Mutations in a minibinder against pterocarpan synthase 1

The target was pterocarpan synthase 1 from Glycine max.

Target sequence: TYYSSLTPTLLGFREEQFTHLHFFFHDVVTGPKPSMVFIAEPNGKAKDALPFGTVVAMDDPLTVGPEQDSKLVGKAQGIYTSISQEEMGLMMVMTMAFTDGDFNGSTISVLGRNMIMSEPVREMAIVGGTGAFRFARGYAQARFYSVDFTKGDAIVEYDVFVNHY

Starting binder sequence: DDDDDDDDDSARRKARAKKLYKEFKKKKNGGDSVVFDNDEIYELFDYFKDNGMDPTALFPFII

All structures were modeled, and the effects on binding are computed estimates that have not been tested experimentally.

The first candidate introduced F24M, F36I and F61D into the starting binder, the initial reference. F24 had grazed target F149, F36 had contacted target V147 and F149, and F61 had rested on target V29 and F38. The mutations seemed to leave predicted affinity where it was. M24 and I36 lay against target F149 and D61 met target K47, suggesting that the three rings were replaceable.

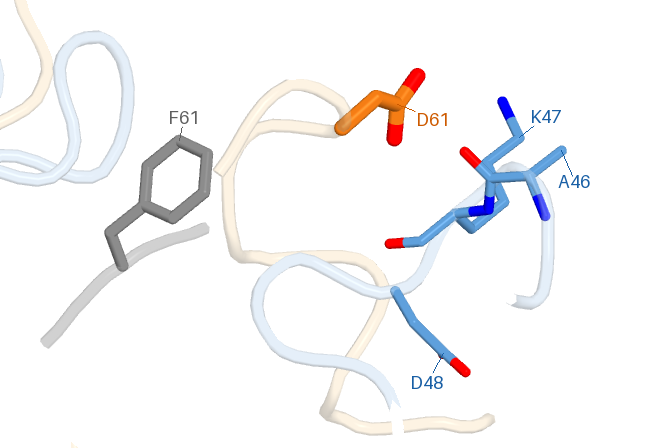
F61D near target A46, K47 and D48, with the old side chain gray, the new one orange and target residues blue. These views use one predicted model apiece and draw its polar contacts as dashes; the text counts only contacts that most of the models share.

I41V, Y42H and F61I came next. Helical I41 had touched target F144, V147 and F149, Y42 had hydrogen-bonded to target I116, E119 and R122, and F61 had touched target V29 and F38. With these mutations, modeled binding held steady. V41 kept its partners, H42 bonded to the target backbone at I116 and M117, and I61 met target F38 and L50, perhaps preserving enough of the original chemistry.

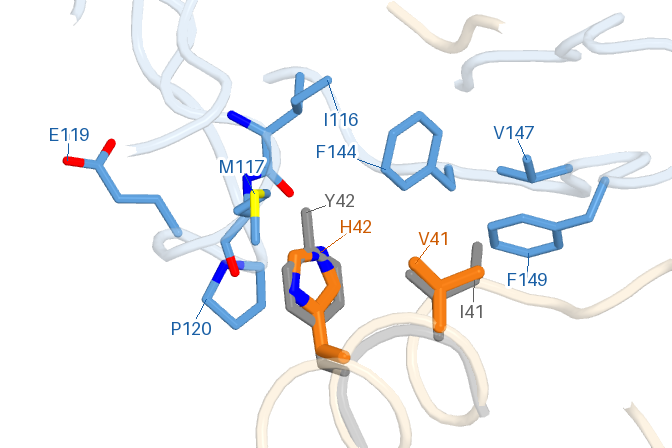
Y42H and I41V with target I116, M117, F144 and F149.

P60F replaced a loop proline lying against target F149 and G152. The variant was predicted to bind about equally well. F60 lay on target K47 and D48 instead, possibly an even exchange.

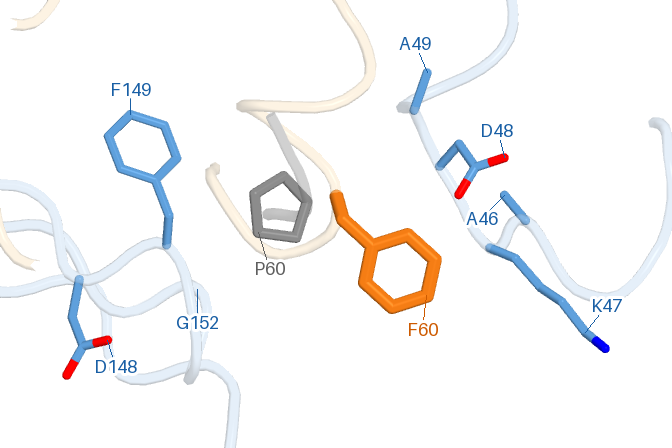
P60F with target K47, D48, F149 and G152.

V35M, Y42N and I63H altered residues that had contacted, respectively, target D148, the target loop around M117, and target F25, D27 and Y80. The binder's computed grip stayed much as it was. The pose shifted, M35 disengaged, N42 touched only target P120 and H63 grazed target T30. New salt bridges to target K47 and D48 may have offset lost backbone hydrogen bonds.

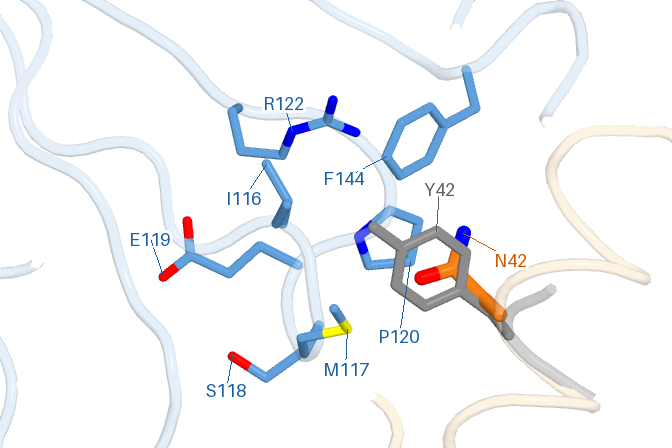
Y42N with target I116, M117, P120 and R122.

V34Y enlarged a loop residue whose backbone bonded to target F149 and T150. The predicted outcome was no real change in binding. Y34 added packing and hydrogen bonds to both, but binder P60 left target F149 and G152, perhaps canceling the benefit.

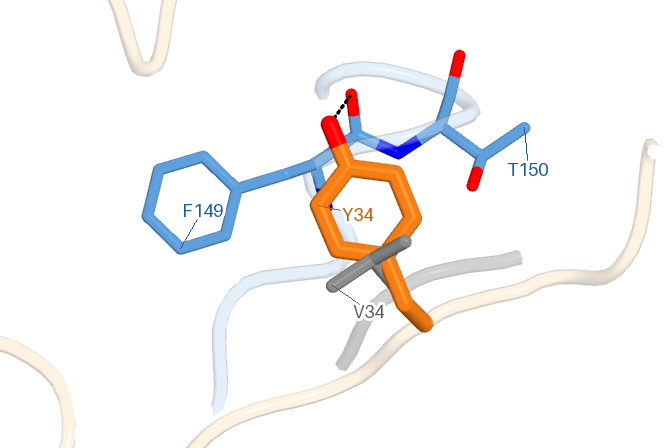
V34Y with target F149 and T150.

N38Q, A57V and I63N were combined. Helical N38 had bonded to the target backbone at P120 and F144, A57 had no stable partner, and I63 had touched target F25, D27 and Y80. In this variant, the modeled interaction was preserved. The binder shifted, V57 stayed free and N63 made only glancing contacts, while Q38 kept the bond to target F144, plausibly because it retained an amide.

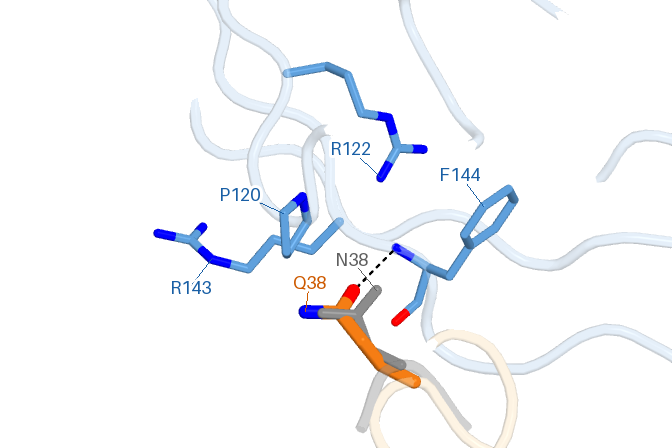
N38Q with target P120 and F144.

V34A and V35I changed adjacent loop residues, the first backbone-bonded to target F149 and T150, the second resting on target D148. The pair appeared to leave predicted affinity higher, and this candidate became the reference. Both positions kept their partners, so the contacts did not explain the gain, and neither mutation could be credited alone.

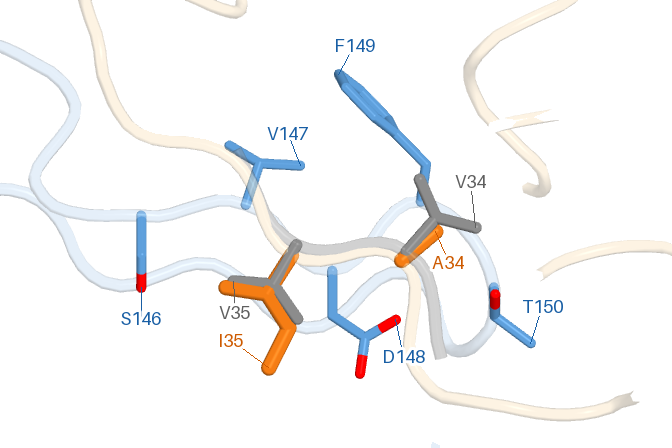
V34A and V35I with target D148, F149 and T150.

P55W replaced a loop proline that sat against target M117. With this mutation, predicted binding weakened. W55 additionally reached target E86, E87 and M88, but binder N38 lost its hold on target P120 and F144. Accommodating the bulky ring may have disturbed the helix's fit.

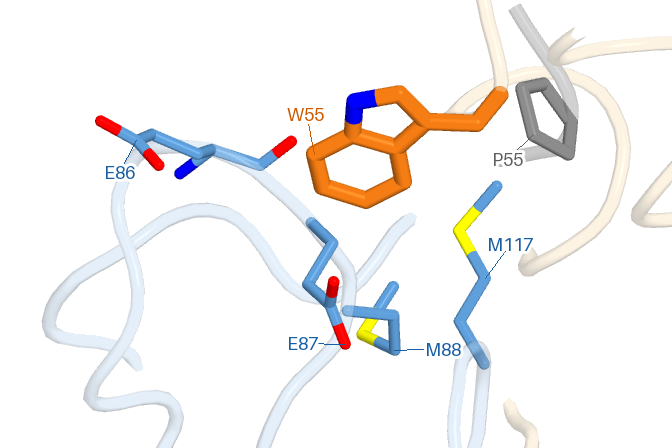
P55W with target E86, E87, M88 and M117.

I35M and F59L followed, where I35 had touched target D148 and F59 had spanned target A49, M88, M117 and F149. The variant was expected to bind worse. M35 kept its contact, whereas L59 retained only target F149. Leucine was perhaps too small to bridge this nonpolar patch, although its effect was not isolated.

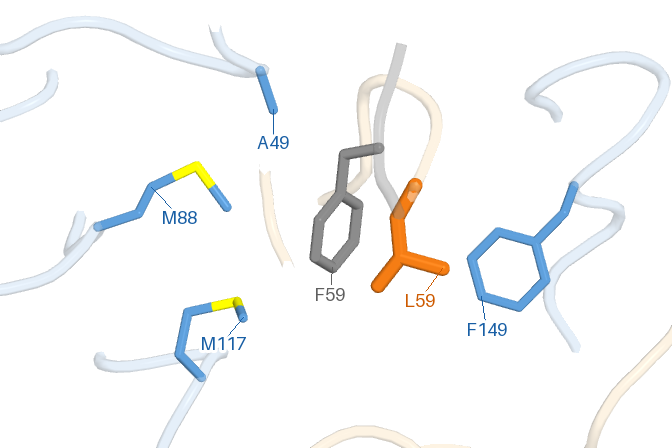
F59L with target A49, M88, M117 and F149.

The binder was next altered by N38Q and I62V; N38 had bonded to target P120 and F144, and I62 had no lasting contact. Its modeled grip was essentially unchanged. Q38 touched both partners but bonded only to target F144, and V62 met target F144 and V147, so gains and losses may have balanced.

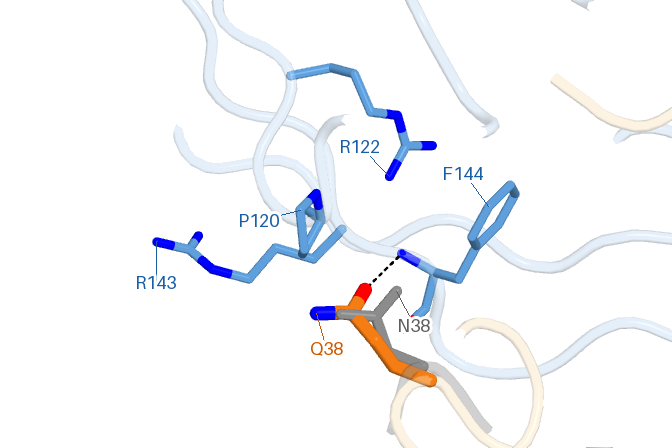
N38Q with target P120, R143 and F144.

P60H replaced the proline now lying along target F149 through G152. The computed outcome was a loss of binding. H60 turned to target D48, and binder D32 and S33 lost hydrogen bonds to target T150 and D148. Because phenylalanine had relocated similarly without penalty, leaving the proline's site was not a sufficient explanation.

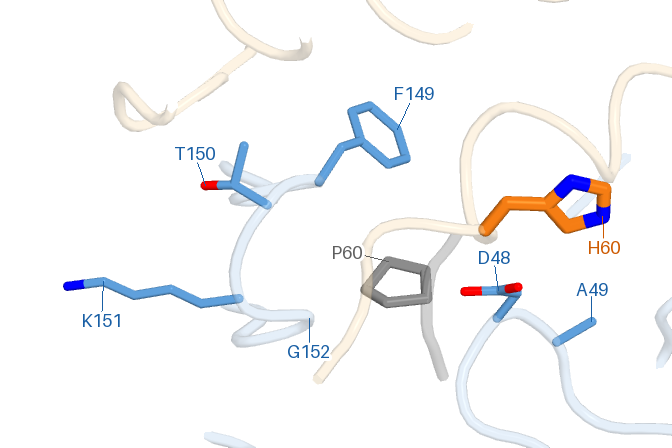
P60H with target D48, F149 and G152.

D32Q and I35K changed loop residues that had bonded to target T150 and leaned on target D148, respectively. In this variant, the predicted interaction was maintained. Q32 disengaged, and K35 lay against target D148 without forming a salt bridge. New contacts from binder R13 to target A46 and K47 may have compensated.

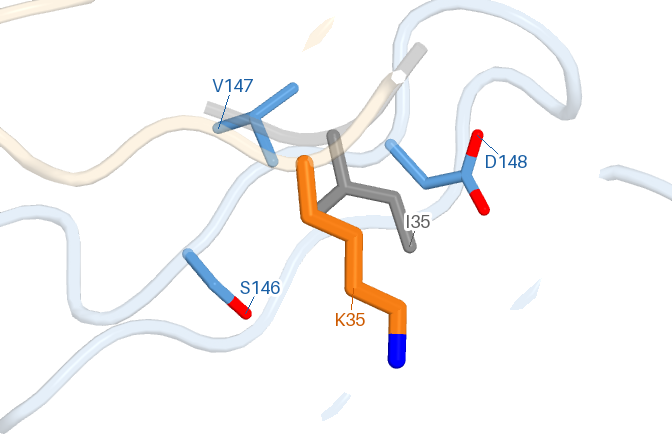
I35K with target S146, V147 and D148.

F61P removed a ring that had rested on target V29 and A49. It seemed to leave predicted affinity slightly higher and was carried into the reference. P61 had no persistent contact, but neighboring I62 reached target F38. Proline may have helped by restricting the tail's conformation.

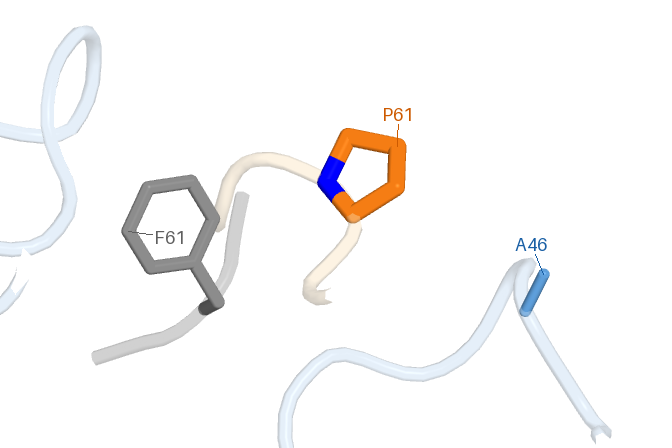
F61P near target A46.

N38Q, K49R and P60S were then combined. N38 and K49 had bonded to the target backbone at F144 and M117, respectively, and P60 had lined target F149 through G152. With these mutations, computed binding held level. R49 kept its bond and Q38 added one to target P120, possibly offsetting the sparse contacts of S60.

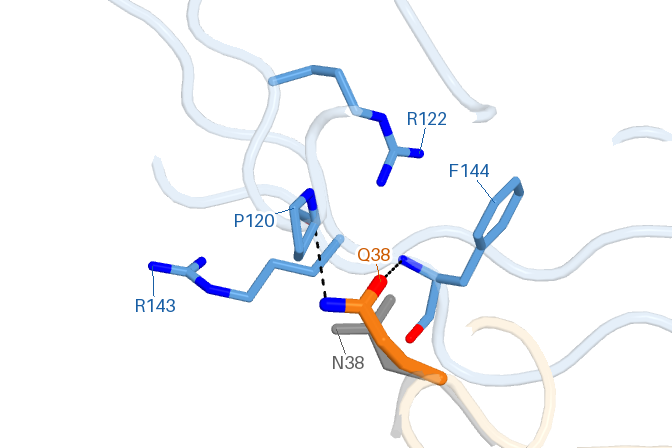
N38Q with target P120, R122 and F144.

P60D and I63H changed that same proline and the terminal residue, which had grazed target F38. The variant probably bound about equally, according to the models. D60 only brushed target K47, while H63 engaged target A46 and K47, perhaps anchoring the tail in a different way.

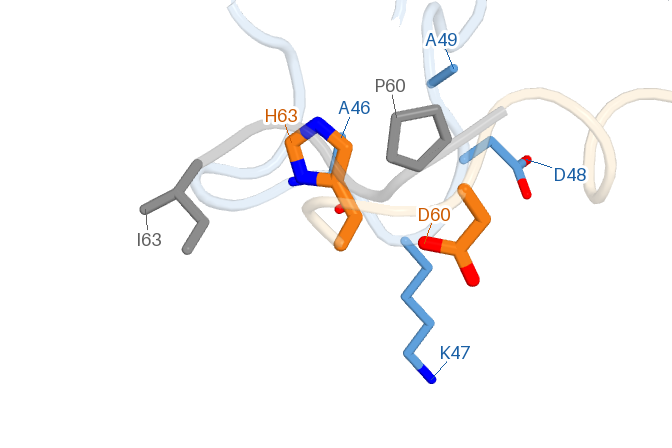
I63H and P60D with target A46, K47 and D48.

N38I, F45V and I62V altered residues that had contacted, respectively, target F144, target M117, and target F38 and A49. The predicted grip tightened slightly, making this candidate the reference. I38 traded a hydrogen bond for packing against target P120 and R143, V45 scarcely reached target M117, and V62 kept target F38. Binder L44 also met target F149. Redistributed nonpolar packing may have helped, but no single mutation was isolated.

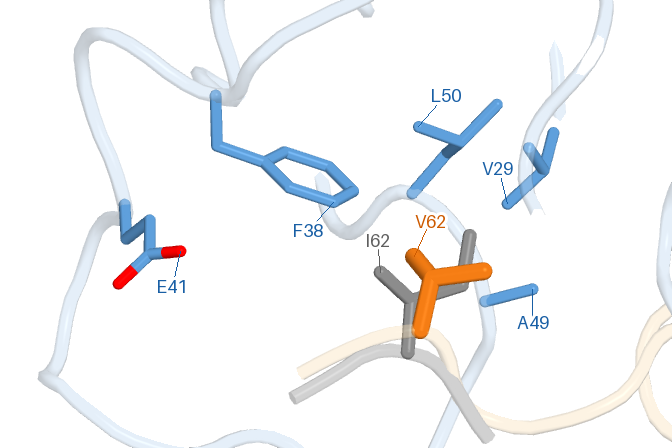
I62V with target V29, F38 and A49.

E43L, V45F and K49R lay in one helix, where E43 had no stable partner and V45 and K49 had skimmed target M117. The predicted outcome was little change in binding. L43 stayed free, F45 covered target M117 and F149, and R49 bonded to the target M117 backbone. Packing lost by binder L58 and F59 may have canceled these additions.

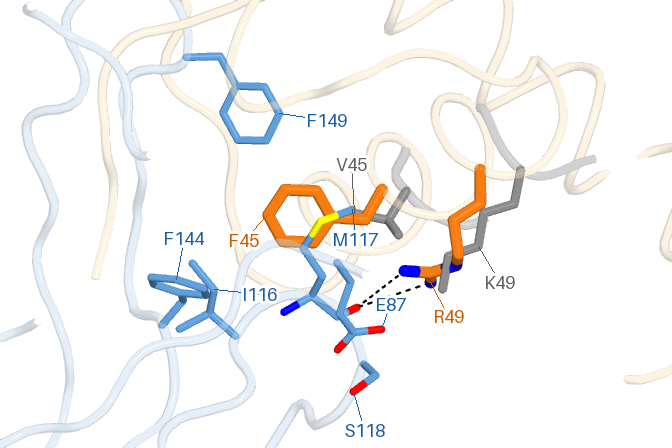
V45F and K49R with target M117 and F149.

The best design carried V34A, V35I, N38I, F45V, F61P and I62V. It was predicted to bind far better than the starting binder, with moderate confidence in the modeled interface.

Final binder sequence: DDDDDDDDDSARRKARAKKLYKEFKKKKNGGDSAIFDIDEIYELVDYFKDNGMDPTALFPPVI

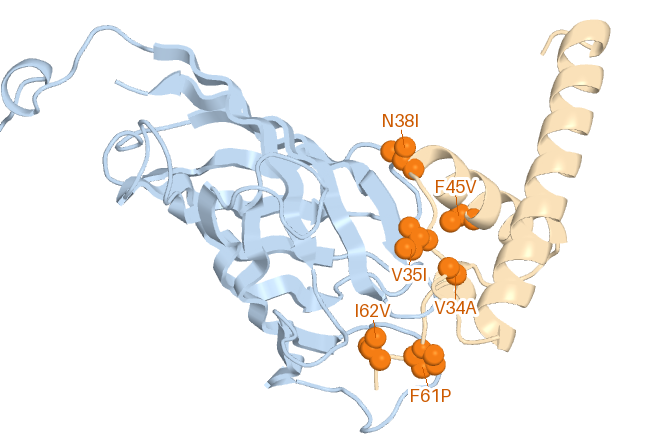
The final complex, with the target pale blue, the binder pale orange and side chains differing from the start as orange spheres.

Overall, the predictions favored a binder whose residues 32 to 36 hydrogen-bonded along target V147 to T150, largely through the backbone, with small A34 beside branched I35. Nonpolar binder residues F24, F36, I41, L44, L58 and F59 surrounded target F149. Binder Y42 bonded to the target backbone at I116 and E119, although smaller polar residues were tolerated in combinations. Proline was slightly favored at binder position 61, as were aliphatic residues at 38, 45 and 62 together. The changes to avoid were tryptophan at 55, histidine at 60, and leucine at 59 combined with methionine at 35. Extra contacts from larger side chains often coincided with losses elsewhere and did not reliably improve predicted binding.